The starting design is a 94-residue minibinder directed at the RelE/StbE replicon stabilization toxin from Archaeoglobaceae, or possibly one domain of it. It rests on the target mainly through its third helix, with support from its fourth. Everything said here about structures and binding comes from computational prediction, not from measurement.

Target sequence: MKIYLDRDAAKQVKKLKEDERSRILRRIKALEVDPFLGKKLKGRENTYSLRVGKFRAIYEIHADRDEIWVLKIDLRSRVYDRI

Starting binder sequence: HLTEEEKKERLKKTAKELRKIFKEFEEREKGMPEPAKEALRKLLELLAKIAKEGEMDMDVREDLVDLFFEIVDHYDKAGEELYGPFMEFMMENR

Modelled complex:
């Protein structure tokens, strides 16, 4: 599957410290091998949360298009506020 | 296709095999930075527990992923040599 960062997720990645950004992008790239590394979110279709230390990356699997869309990257305490 | 007992036995077997691969890597790699060594020790302990108990809930699964990528974050050789076996274990025991 090809991985895309939504506009909001891309902005959030750019604001991270370099080491945090590298760790998060490396973890996100692993979704190419196993899209189901993250925990499925209840109440949302095809939506998952990938844990990266204190951060969470929220992503959707669009199997019909062979795509993964990363929607949001934020601290655990804030990532679920607008989902 | 697999029963719960068969899944448990596969998990124990594959966790034991993965632990052996990581242990051999630990013994071979003399220049591993301390943060990577510490994460590897924790990962080996967690795999030993999984191999003994045959249980891996989502919290344990997420802990394994965090520990593995902590190793890789500090020691690129782990990514080169252990990524394949690690991801195969994770997919087999999804």
């Amino acid at each position: 599957m090809k991985i895309y960062l939504d506009r909001d997720a891309a902005k959030q990645v750019k604001k991270l410290k370099e080491d945090e950004r590298s760790r998060i992008l490396r973890r996100i790239k692993a979704l190419e091998v196993d899209p189901f590394l993250g925990k499925k979110l209840k109440g949302r279709e095809n939506t998952y949360s990938l844990r990266v230390g204190k951060f969470r990356a929220i992503y959707e699997i669009h199997a019909d298009r062979d795509e993964i869309w990363v929607l949001k990257i934020d601290l655990r305490s804030r990532v679920y506020d607008r989902i | 296709h697999l029963t719960e007992e068969e899944k448990k036995e596969r998990l124990k077997k594959t966790a034991k095999e993965l632990r052996k691969i990581f242990k051999e890597f630990e013994e071979r790699e003399k220049g591993m930075p301390e943060p990577a060594k510490e994460a590897l020790r924790k990962l080996l302990e967690l795999l030993a527990k999984i191999a003994k108990e045959g249980e891996m809930d989502m919290d344990v699964r997420e802990d394994l992923v965090d520990l593995f990528f902590e190793i890789v974050d500090h020691y690129d050789k782990a990514g080169e040599e252990l990524y394949g076996p690690f991801m195969e274990f994770m997919m087999e025991n999804r």

On binder helix 3, D63 and D66 form salt bridges with target R51, and D66 also pairs with R27. F69 lies against target R26, R27 and A30, while D73 pairs with R26. On binder helix 4, Y83, M87 and M91 gather around target V33. Binder R61 and R94 both pair with target D34. Each candidate is compared with the parent, the best design up to that point.

F69L is predicted to diminish binding sharply. In the parent, this helix 3 phenylalanine spreads across R26, R27 and A30 on a target helix, whereas the leucine candidate cannot be placed on the target with confidence. Leucine is also hydrophobic, but probably lacks the broad, flat face needed to cover an alanine and two arginine side chains.

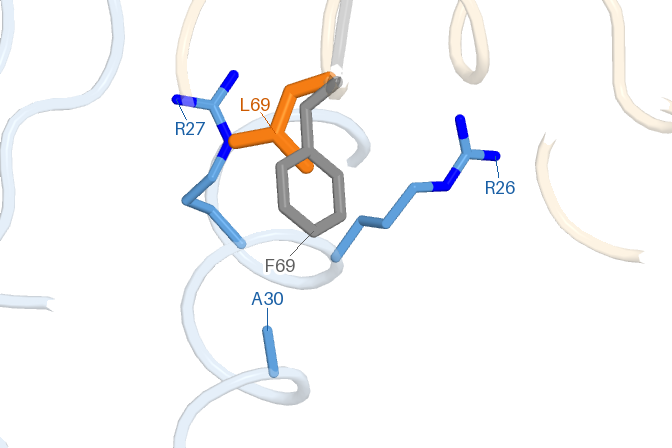
F69L, overlaid on the parent's pose near target R26, R27 and A30, with the old side chain in gray, the new one in orange and target residues in blue. Only one of the repeated predictions is pictured each time, with dashes for its possible hydrogen bonds; the text counts only contacts that most of the models share.

With D73S, the design is far less likely to bind, by the model. The aspartate, one helical turn beyond F69, touches target R23 and forms a salt bridge with R26. No reliable pose emerges with serine, which may be too small to offer anything in exchange for those contacts.

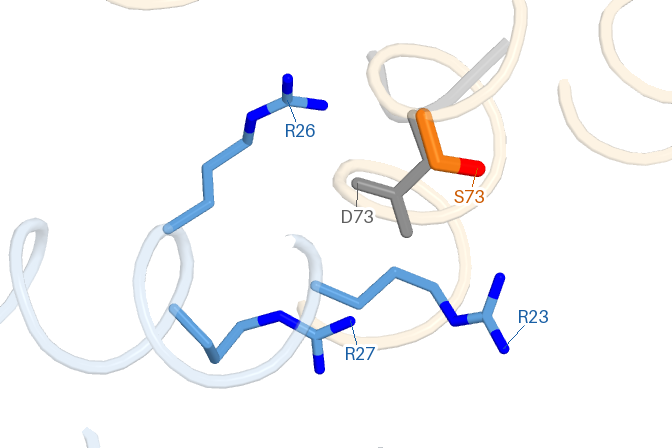
D73S, overlaid on the parent's pose, with target R23, R26 and R27.

D73F is predicted to boost binding, and this candidate becomes the parent. The phenylalanine gives up the salt bridge to target R26 and lies against D19 and R23. Elsewhere, binder E62 gains a salt bridge to target R51 and binder D66 a hydrogen bond to the G53 backbone, while binder M91 loses touch with V33. Position 73 evidently needs no charge, and a ring covering the nonpolar parts of charged side chains seems to supply what serine could not.

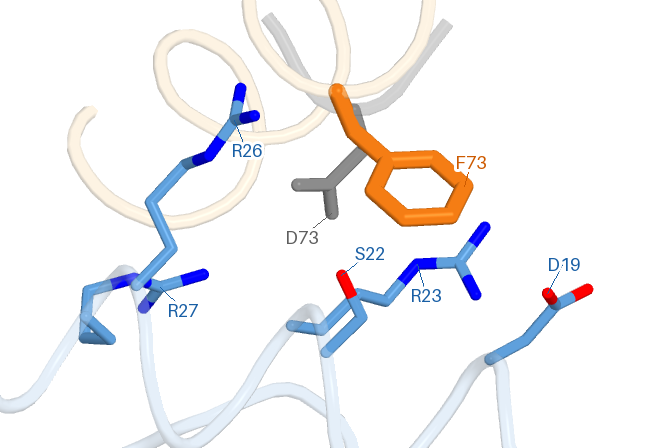
D73F with target D19, S22, R23, R26 and R27.

The R61I candidate is predicted to bind much more weakly. In the current parent, this helix 3 arginine only grazes F36 and L37 in a target loop, yet isoleucine leaves the complex without a dependable arrangement. Such light contacts do not explain so large a loss.

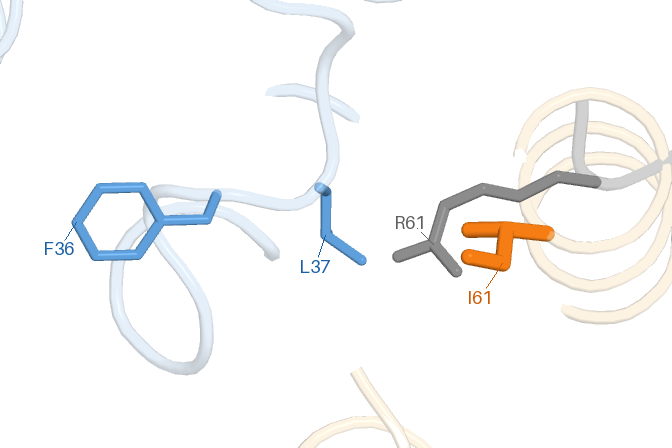
R61I with target F36 and L37.

D63Y greatly diminishes predicted binding. The helix 3 aspartate forms a salt bridge with R51 on a target strand, and the model finds no convincing placement for the tyrosine candidate. A bulky, neutral ring is presumably a poor substitute for a compact partner to this arginine.

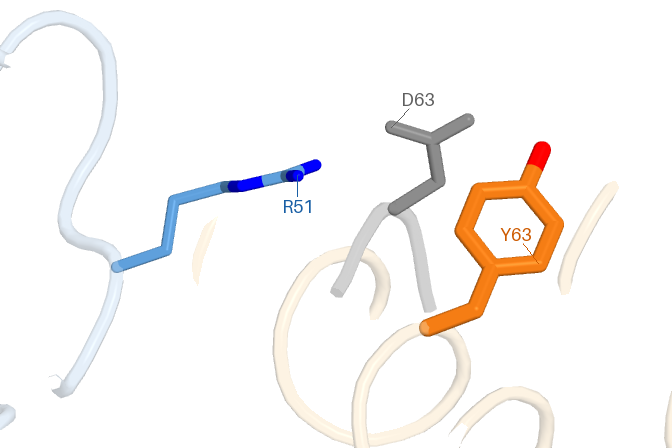
D63Y with target R51.

F69L, now made in the parent carrying F73, is again far less likely to bind, by the model. The pose becomes uncertain without the ring that covers target R26, R27 and A30. The second phenylalanine nearby apparently cannot make up for the first.

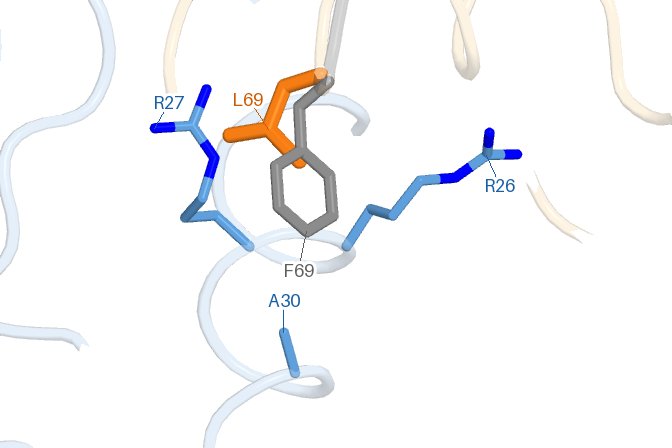
F69L, overlaid on the pose of the F73 parent, with target R26, R27 and A30.

For E62N, the prediction is much weaker binding. This helix 3 glutamate rests against target R51, shares a backbone hydrogen bond with it, and forms salt bridges with both R51 and R56. The asparagine candidate has no well-defined binding position. Being shorter and neutral, asparagine probably cannot engage both arginines.

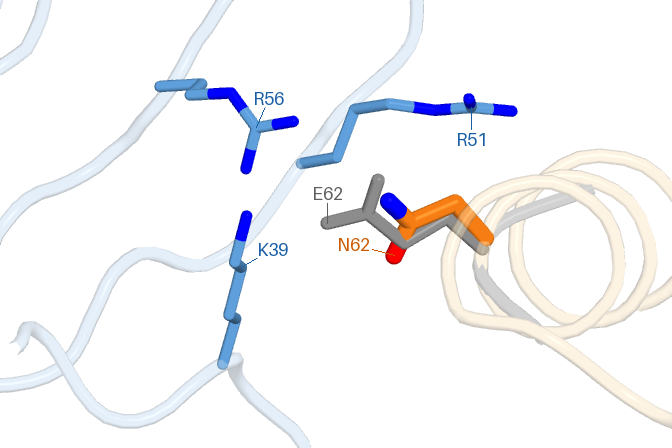
E62N, overlaid on the parent's pose, with target K39, R51 and R56.

M58E yields a candidate that is predicted to bind more tightly, and it is carried forward. On helix 3, methionine and glutamate alike lie against K39 in a target loop, so the contacts do not account for the gain. A negative charge may suit the lysine and the generally basic surface, although no salt bridge appears.

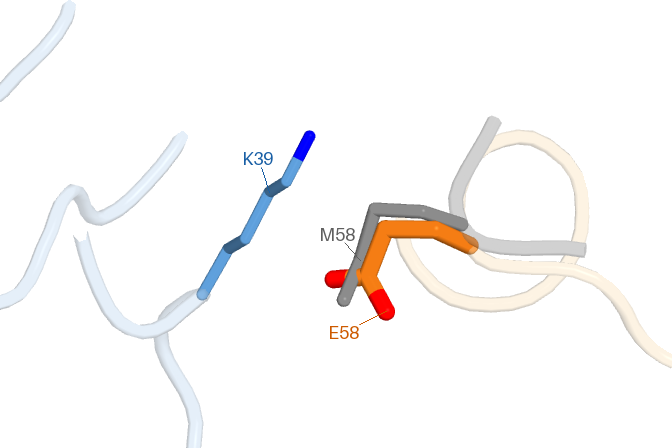
M58E with target K39.

D63N is predicted to diminish binding steeply. Asparagine keeps roughly the shape of aspartate but cannot form its salt bridge with target R51, and the model no longer settles on a pose. In this parent, at least, the charge appears to matter.

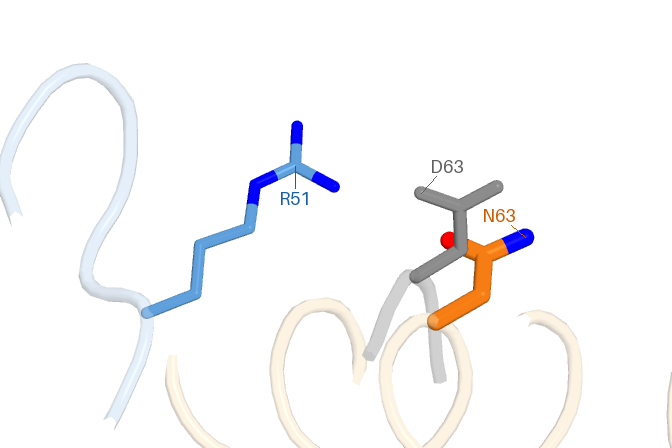
D63N with target R51.

The pair F73Q+Y83L makes the design much less likely to bind, by the model. In the parent, F73 covers target D19 and R23, and Y83 on helix 4 leans on V33. With both rings gone, no trustworthy complex is obtained. Lost packing is a plausible cause, but it cannot be assigned to either replacement.

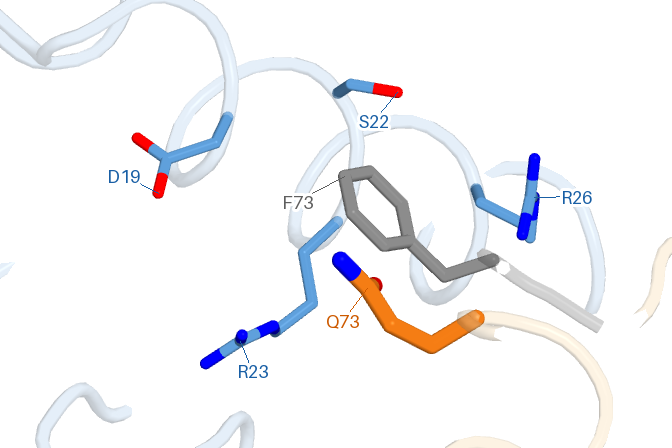
F73Q, from the F73Q+Y83L candidate, with target D19, S22, R23 and R26.

E58D+E70R is predicted to bind far more weakly. The first replacement shortens the side chain lying against target K39. The second puts a positive charge on helix 3 where a glutamate paired with target R23. The resulting pose is unreliable, and although repulsion between arginines is a reasonable suspect, neither replacement is tested alone.

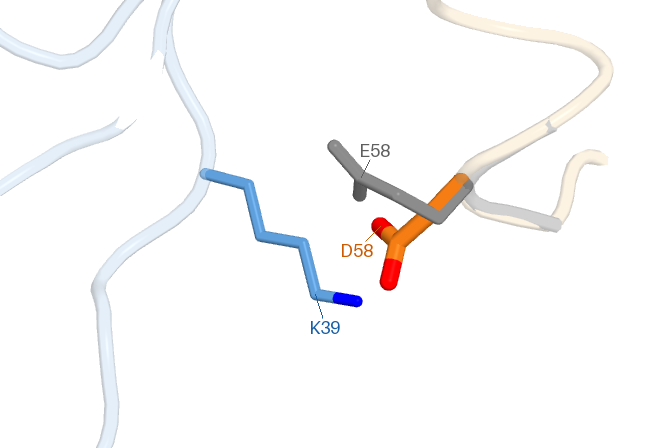
E58D, from the E58D+E70R candidate, overlaid on the parent's pose with target K39.

F69Q brings a large drop in predicted binding. Glutamine replaces the ring over target R26, R27 and A30 with a flexible polar side chain, and the binder's placement becomes doubtful. Since a polar and an aliphatic substitute both fare badly, the size and flatness of the ring are probably what count.

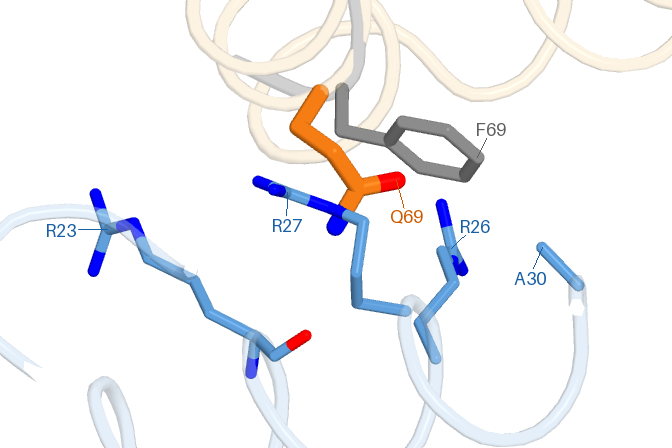
F69Q, overlaid on the parent's pose, with target R23, R26, R27 and A30.

V65I+Y83F is more likely to bind, by the model, and becomes the new parent. On helix 3, isoleucine keeps valine's contacts with target R27 and L37 while adding one carbon. On helix 4, phenylalanine drops the tyrosine hydroxyl and touches target A30 as well as V33. Binder R61 also gains a hydrogen bond to the target F36 backbone. A closer nonpolar fit may be responsible, though the credit belongs to the pair.

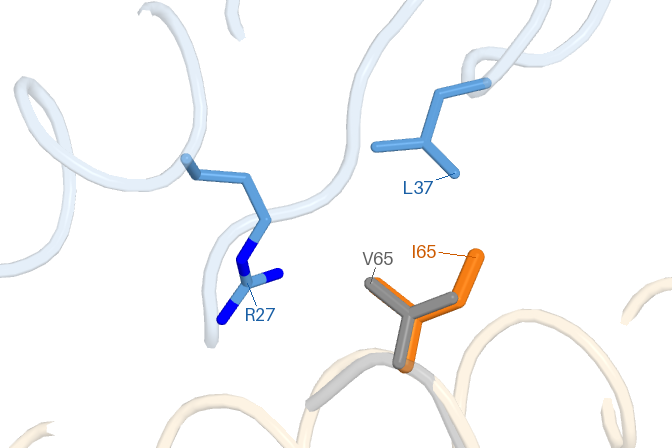
V65I, from the V65I+Y83F candidate, with target R27 and L37.

D63N+I71A leaves predicted binding essentially unchanged, and the parent is retained. N63 makes a hydrogen bond to target R51 in place of the salt bridge, while position 71 on helix 3 has no lasting target contact as either isoleucine or alanine. The charge at 63 is therefore dispensable in some settings. Both the parent and the accompanying replacement differ from the earlier D63N test, so the source of this tolerance is unclear.

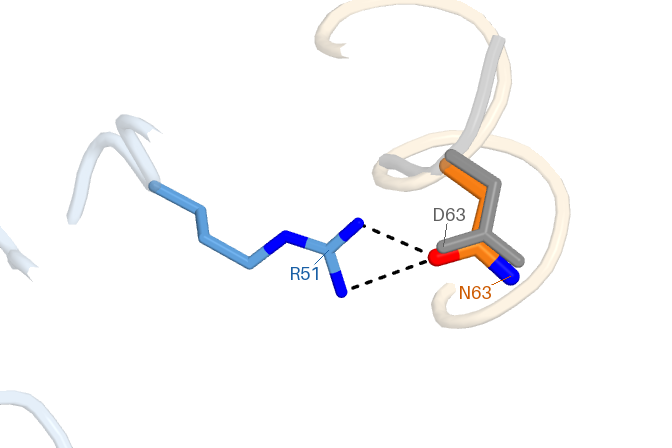
D63N, from the D63N+I71A candidate, with target R51.

E9K+D63N is predicted to bind much more weakly. E9, on helix 1, makes no persistent contact with the target, D63 pairs with target R51, and the double replacement gives no credible pose. Making the binder more positive may be unfavorable against this basic surface. Alternatively, N63 may be tolerated only alongside A71, and these candidates cannot separate the two explanations.

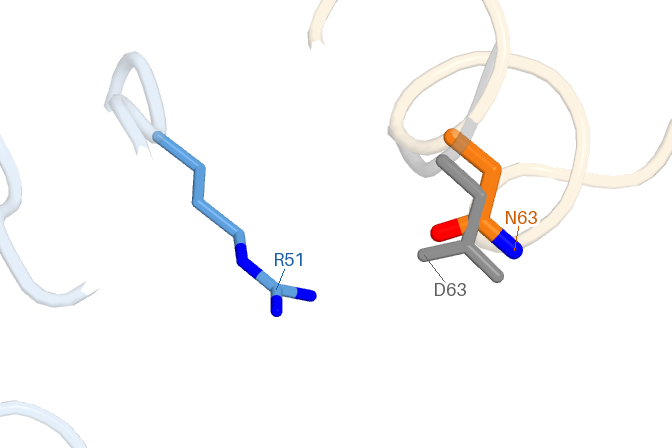
D63N, from the E9K+D63N candidate, with target R51.

R61W is predicted to diminish binding substantially. The parent's arginine forms hydrogen bonds to the backbone of both target F36 and L37, whereas tryptophan keeps only the bond to L37. Taken with R61I, this suggests that the loop prefers a long, flexible hydrogen-bond donor to a hydrophobic side chain.

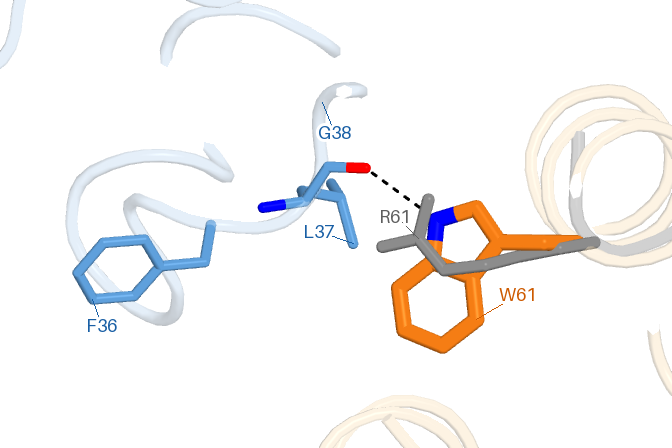
R61W with target F36, L37 and G38.

The best design overall carries M58E+V65I+D73F+Y83F. It is predicted to bind far more tightly than the starting design, and its interface is modelled with confidence.

Final binder sequence: HLTEEEKKERLKKTAKELRKIFKEFEEREKGMPEPAKEALRKLLELLAKIAKEGEMDEDVREDLIDLFFEIVFHYDKAGEELFGPFMEFMMENR

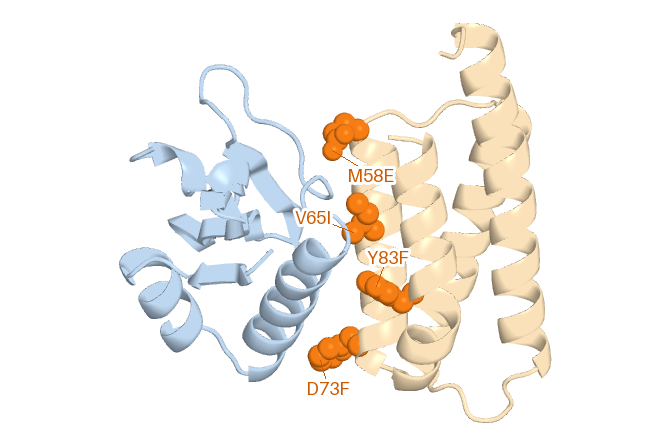
The final complex, with the target in pale blue, the binder in pale orange and the side chains that differ from the start as orange spheres.

Against this target, the predictions favor a binder helix that combines acidic and aromatic side chains. E62, D63 and D66 surround target R51, with E62 also reaching R56 and D66 reaching R27. E58 lies beside target K39, and binder E70 and D76 pair with target R23 and R26, respectively. Phenylalanine is preferred at 69, over target R26, R27 and A30, and at 73, over D19 and R23. Nonpolar I65, F83 and M87 cover the patch formed by target A30, V33 and L37. Binder R61 supplies hydrogen bonds to the target loop backbone, and binder R94 pairs with D34.

The predictions argue against replacing the ring at 69, placing a small polar residue at 73, or making position 61 hydrophobic. They also discourage neutralizing 62 or 63, although asparagine at 63 is tolerated in one combination. Turning acidic residues into basic ones looks unfavorable too, but that evidence comes only from paired replacements.